Biochemist: The target is the bacterial sensory transduction protein regX3: MGPPRVLIVEDEPNIVLSLEFLMKKAGLETEVVRDGRAALARLDGEPADVVILDLMLPGVDGFEILRELRSRPGWSQTRVVVLTARGRQNERERGLELGADDYVTKPFSTRELLERVKALLAGGADG

The starting minibinder is: SRRRRFAALDLEDLEDLEDLDPEKAEEFARVARREGAGGFARRSVAAARASGDIRTLYYFFYYLYYYYYGDDEPVRFSDRTMVRLVRIVLA

The predicted pose of the binder on its target:
């Protein structure tokens, strides 16, 4: 198998570029989807090992993407980290209830996010 | 040392901070370029131009800076510093 694959669901270009760069340096493959319809369509493809999901996507409810991801048997082993806005405690709780494995509030350190992704990859499905 | 979370923060909260020292800015830019950030920085500039929102370029460099120097005191990137960072990384 190749290196672990991270699917980044985020519409902010420079956050995406920073994450792509840093995760590639860490030996992870990245794939980027910038809008919610593309994210939903991507779930019809091969599962990623980790999904970084920004709940703040315009247009499509990020919780819908999470729910759809978790409804798909092929994605049952995929680890999900949600990105939430500061002060959105109810979104954190709802994301975890819907099956997210971890969360990170914005603003976040890219180092911290990378460490959480690595921990999820090392820890397996029990999260 | 204290680690700082950084992303999607209000750039206005940074306006009272000291500008990044020019020598540190050059060090950061050279490290970033050596580590392969040039192509990503070029894409960041293009994205900022396409959106008409220069803040996206600032976020790219802030994310990258705190990856390398997250234990340091928080800093501001003035417009002059940002121009220098872009020029060195893209050189």

Structural biologist: All structures and outcomes here are computed predictions, plausible but unconfirmed by measurement.

Biochemist: What does Y63K/Y69L do to the binder?

Structural biologist: It makes a poorer predicted binder than the start. In helix 4, Y63 lies against the target's I15, S18, F108 and T110, while Y69 has no consistent partner. The mutant cannot be placed reliably. Putting a charge on that largely nonpolar patch may be responsible, but the two changes aren't separated.

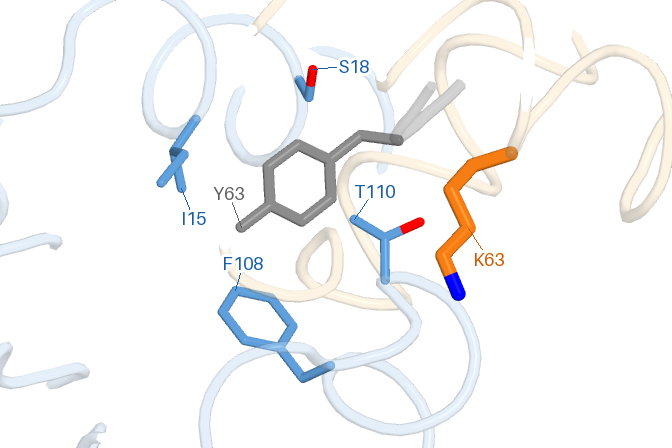
Y63K overlaid on the earlier pose, with the old side chain gray, the new one orange, and target residues I15, S18, F108 and T110 blue. Dashes in these pictures mark polar contacts in a single prediction; the text follows the consensus of the predictions, so the two can differ.

Biochemist: How about F60Y/Y67N?

Structural biologist: That comes out behind the start in the prediction. On helix 4, F60 touches the target's N14, L17 and S18, and Y67 its L22 and R111. One change adds a hydroxyl and the other removes a ring. Either could disturb the packing, though no dependable pose emerges to show how.

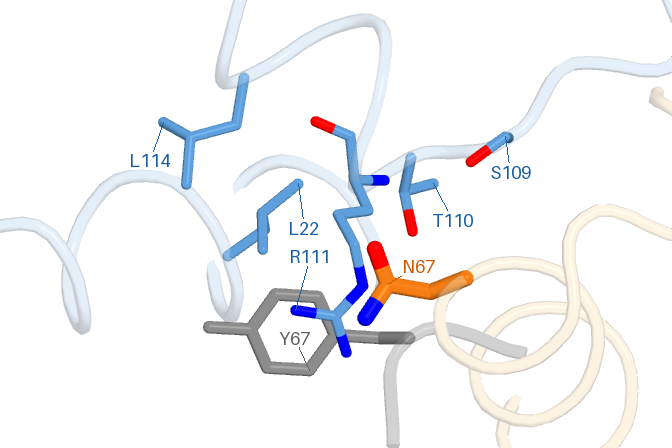
Y67N beside target residues L22, T110, R111 and L114.

Biochemist: And F40H, in helix 3?

Structural biologist: It is a poorer predicted binder, and its placement is uncertain. F40 covers L17, E20 and F21 on a target helix. Histidine is smaller and more polar, so it probably suits that leucine and phenylalanine less well.

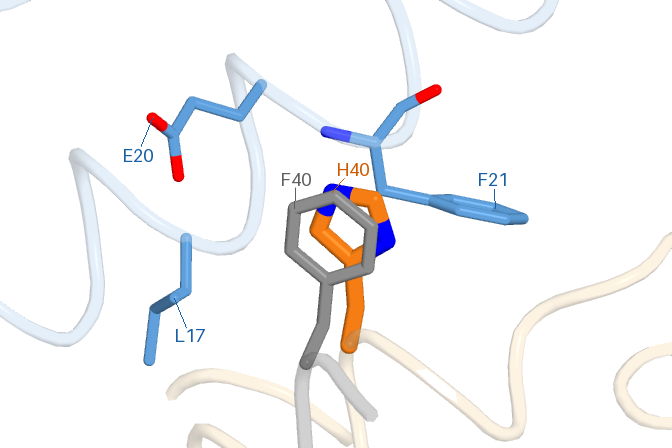
F40H with target residues L17, E20 and F21.

Biochemist: What happens with G36Y?

Structural biologist: The prediction puts it behind the start. This loop glycine only grazes the target's F21, and the mutant has no convincing pose. Tyrosine may lack room, or the loop may need glycine's backbone freedom.

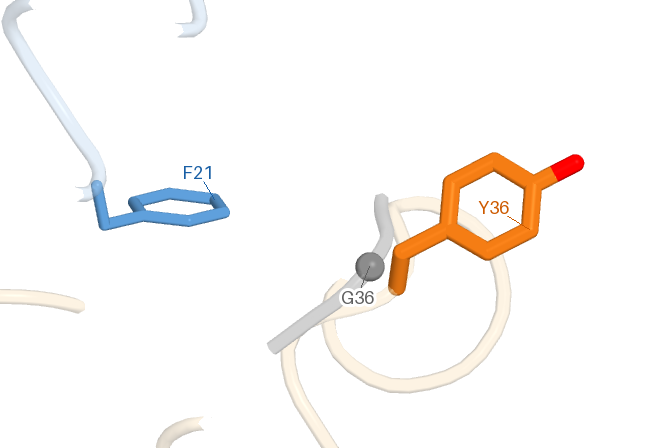
G36Y near the target's F21.

Biochemist: What about F40K/Y69D?

Structural biologist: This is a poorer predicted binder too, so the start remains the incumbent. The mutant's position on the target is unresolved. Lysine replaces the ring covering the target's L17 and F21 with a charged chain, a plausible cost, although Y69D could contribute.

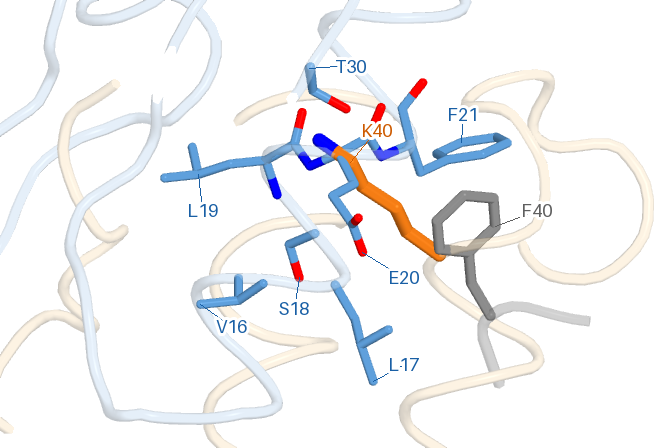
F40K overlaid on the earlier pose, with target residues including L17, E20 and F21.

Biochemist: How does Y66D fare?

Structural biologist: It comes out far ahead in the prediction and becomes the incumbent. Y66, in helix 4, has no regular target contact, whereas aspartate hydrogen-bonds to both the backbone and side chain of the target's T110. That residue sits where a loop enters a helix, a setting where exposed backbone NH groups often welcome a carboxylate. The binder's D71 also gains a salt bridge to target R111, and its L64 meets target S18.

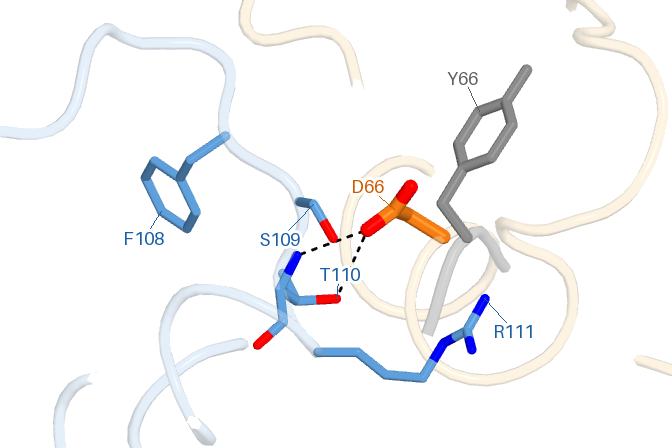
Y66D with target residues F108, S109, T110 and R111.

Biochemist: With D66 in place, what does Y67K/M82L do?

Structural biologist: The result is a far poorer predicted binder, with no trustworthy pose. Y67 rests against the target's L22 and R111 and makes backbone hydrogen bonds to T110 and R111, while M82, in helix 5, has no lasting contact. I suspect the lost ring and the positive charge beside target R111, but cannot exclude M82L.

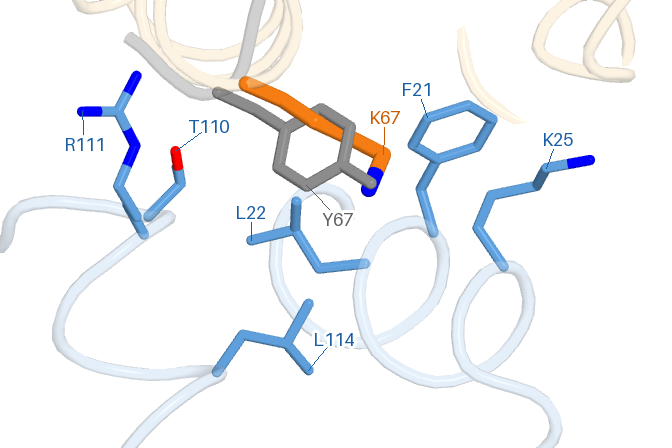
Y67K among target residues L22, T110, R111 and L114.

Biochemist: And T56S?

Structural biologist: It is about level with the incumbent in the prediction and isn't kept. T56, in helix 4, hydrogen-bonds to the target's N14, which serine merely brushes. The binder's Y63 also trades contact with target I15 for S18. Those threonine hydrogen bonds appear dispensable.

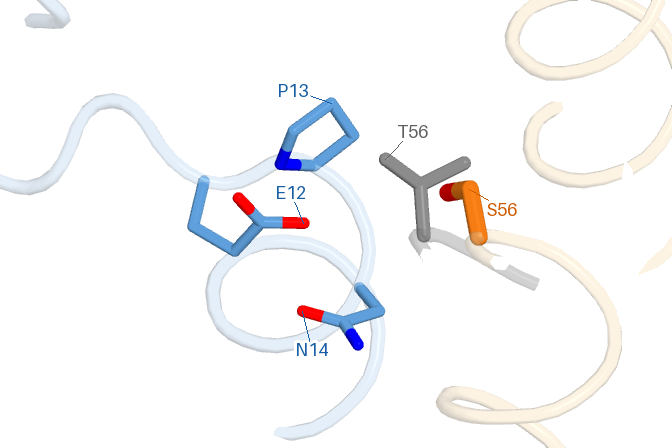
T56S beside target residues E12, P13 and N14.

Biochemist: What comes of F40L?

Structural biologist: It falls far behind in the prediction. Leucine still reaches the target's F21 but loses L17 and E20, and the binder's F60 and L64 both lose target S18. Being hydrophobic is apparently insufficient here: the site seems to need the breadth of a phenyl ring.

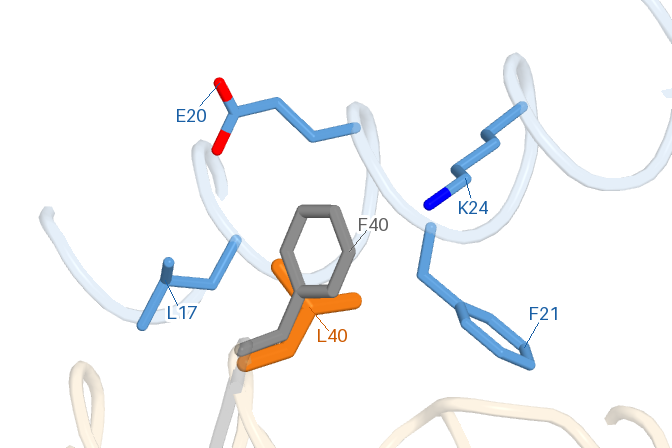
F40L with target residues L17, E20, F21 and K24.

Biochemist: What about E35A, in helix 2?

Structural biologist: That gives a poorer predicted binder. Alanine still touches the target's K25 but cannot form glutamate's salt bridge to it, suggesting that the charge matters. Contacts also rearrange around target P13 and N14, so the bridge may not be the whole explanation.

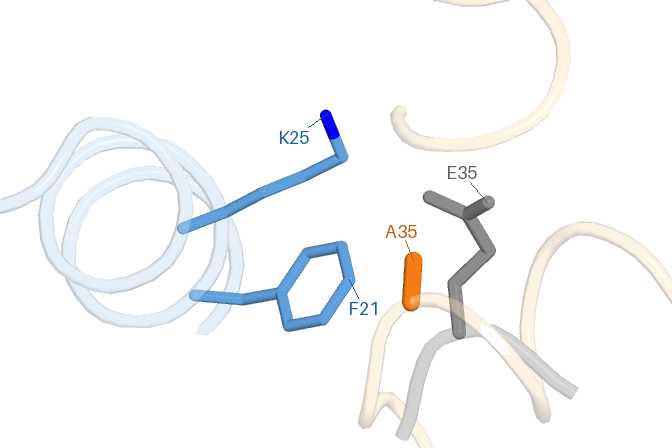
E35A beside target residues F21 and K25.

Biochemist: And F40G?

Structural biologist: In the prediction it trails far behind, and no reliable binding mode appears. Glycine leaves no side chain to cover the target's L17, E20 and F21, and its flexibility may also weaken the binder's helix 3.

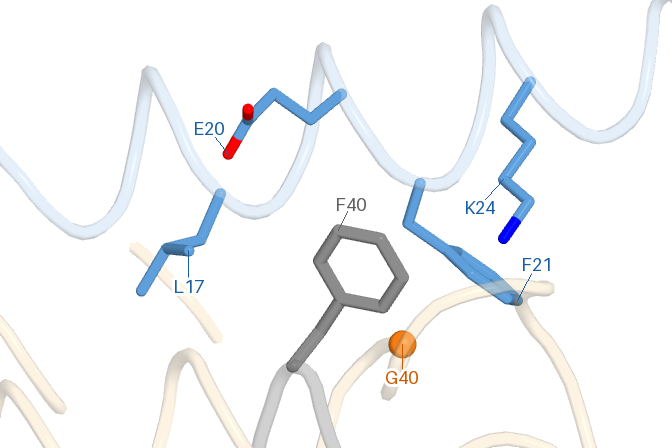
F40G overlaid on the earlier pose, with target residues L17, E20, F21 and K24.

Biochemist: How does L64F compare?

Structural biologist: It is a much poorer predicted binder. L64, in helix 4, fits against the target's S18 and F21. A larger, rigid ring may crowd that space, although the mutant's placement is too uncertain to confirm this.

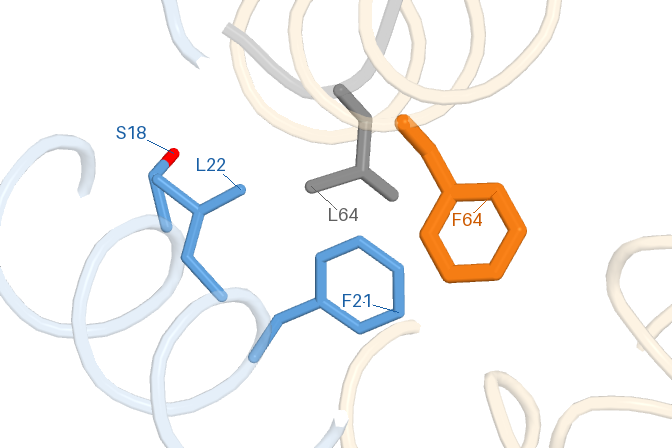
L64F with target residues S18, F21 and L22.

Biochemist: What does A32L do?

Structural biologist: It comes out ahead in the prediction, so L32 joins D66 in the incumbent. The alanine, in helix 2, scarcely reaches the target's F21, and leucine has no consistent target contact, so direct contacts don't explain the gain. Elsewhere, binder residues E35, Y59 and L64 pick up target F21, N14 and L22, respectively, while the binder's S44 and T56 lose their hydrogen bonds to target N14. Leucine may adjust how the binder's helices sit together.

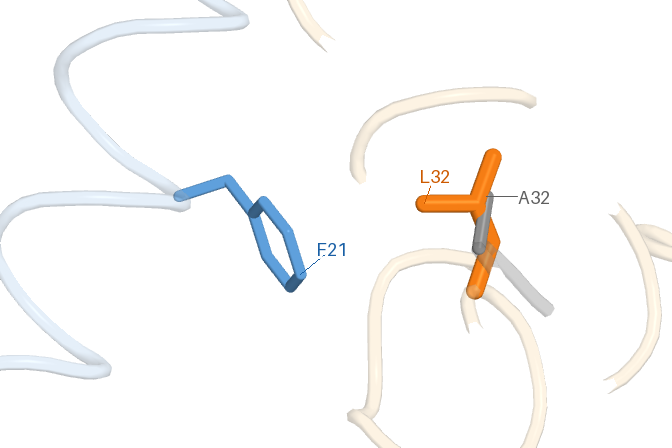
A32L and the target's F21.

Biochemist: And next door, R33K?

Structural biologist: The prediction is essentially unchanged, and R33 stays. Both side chains are positive and neither steadily engages the target, which fits a neutral result.

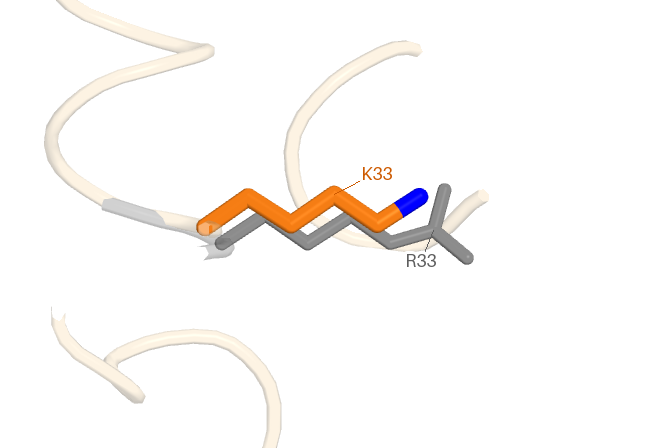
R33K, with no target residue near enough to draw.

Biochemist: What happens with Y67I/D71W?

Structural biologist: That mutant lands far behind in the prediction. Isoleucine touches the target's F21 and L22 but gives up tyrosine's contacts with R111 and L114, including the backbone hydrogen bond. Tryptophan, in a binder loop, finds target P107 and F108 at the expense of the salt bridge to R111. Both positions thus let go of that arginine, which may be the cost, but neither change can be blamed alone.

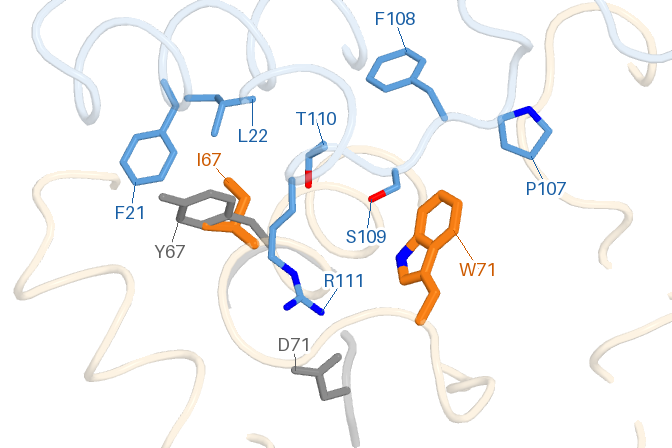
Y67I/D71W with target residues including F21, L22, P107, F108 and R111.

Biochemist: How about A37M, in helix 3?

Structural biologist: It makes a far poorer predicted binder. Both residues touch the target's F21, but with methionine the binder shifts: its E35 loses packing against target F21 and K25, and its F60 leaves target S18. Alanine's small size probably permits a close approach.

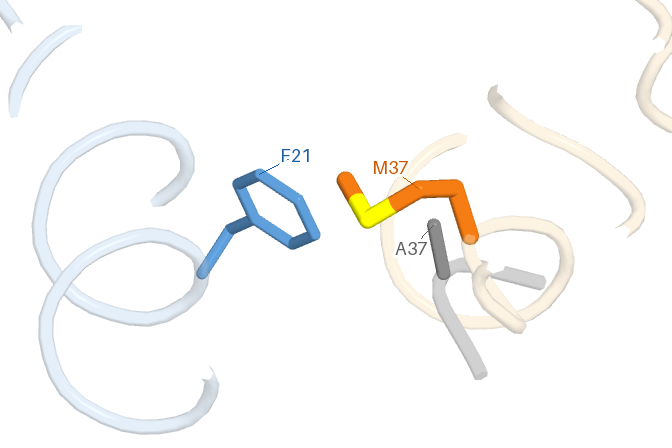
A37M beside the target's F21.

Biochemist: And L32Y?

Structural biologist: The prediction places it far behind, so L32 stays. Neither residue holds a target contact, yet the binder moves. Its A37, E35 and Y63 lose packing against target F21, K25 and I15, respectively, although some new contacts form. Perhaps the binder accommodates leucine here but must rearrange around a bulkier, more polar ring.

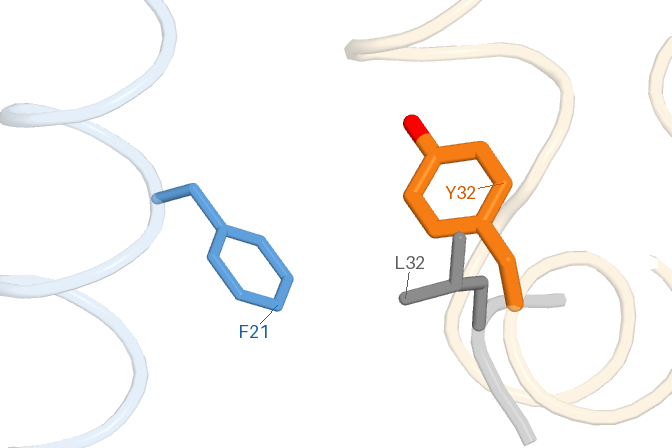
L32Y and the target's F21.

Biochemist: What does F60H give?

Structural biologist: A much poorer predicted binder. Histidine keeps the contact with target L17 and replaces packing against S18 with a hydrogen bond. That bond probably fails to repay the cost of taking a polar ring out of water.

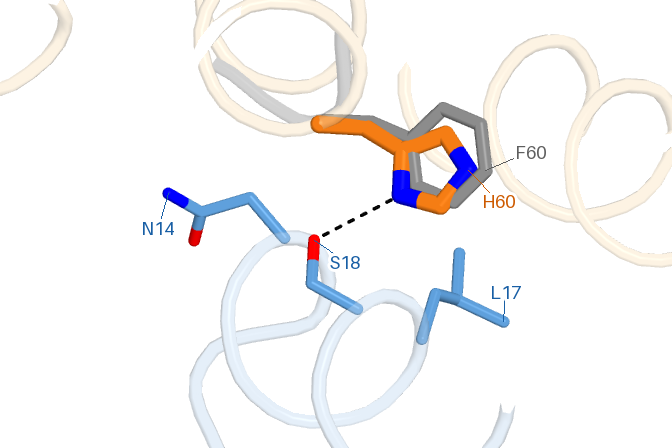
F60H with target residues N14, L17 and S18.

Biochemist: How does T56D/Y63N fare?

Structural biologist: It is a better predicted binder, and both changes are kept. N63 gives up tyrosine's packing against the target's I15 and F108, but hydrogen-bonds to target S18 and to both the backbone and side chain of N14, while retaining the backbone bond to T110. D56 loses threonine's contact with target P13 and sits near the like charge of E12. The asparagine network looks the likelier benefit, but no mutant isolates it.

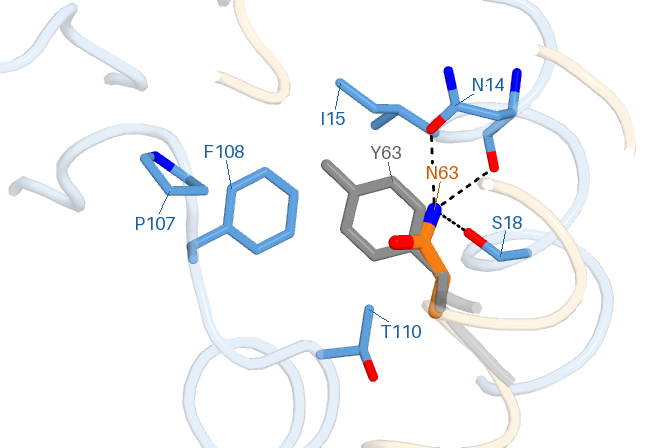
Y63N among target residues N14, I15, S18, F108 and T110.

Biochemist: Which design is best overall?

Structural biologist: A32L/T56D/Y63N/Y66D, a far better predicted binder than the start, with a confidently modelled interface: SRRRRFAALDLEDLEDLEDLDPEKAEEFARVLRREGAGGFARRSVAAARASGDIRDLYYFFYNLYDYYYGDDEPVRFSDRTMVRLVRIVLA

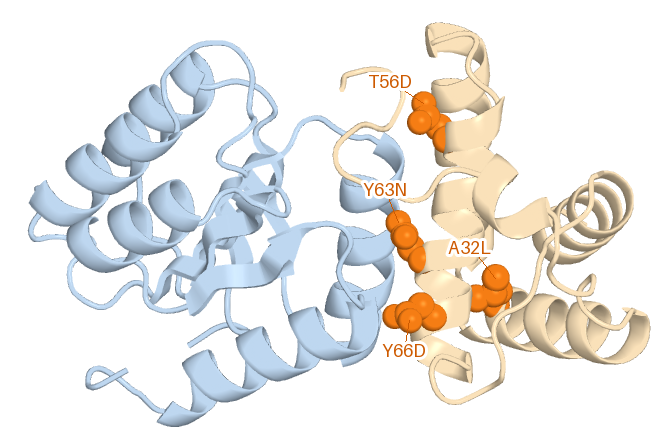
The whole final complex, with the target pale blue, the binder pale orange and side chains differing from the start as orange spheres.

Biochemist: So what does this target want from a binder?

Structural biologist: The predictions favor closely fitted nonpolar packing along the target helix bearing L17, F21 and L22. On the binder, that means phenylalanines at 40 and 60, a small alanine at 37, leucine at 64 and probably tyrosine at 67. Glycine at 36 and leucine at 32 seem to help indirectly.

Around that core, they favor well-matched polar groups: binder D66 for target S109 and T110, E35 for target K25, and probably D71 for target R111. N63, alongside D56, is favored facing target N14 and S18. They argue against shrinking the binder's F40, making 40 or 60 more polar, adding bulk at 36, 37 or 64, putting tyrosine at 32, or giving up the contacts with target K25 and R111.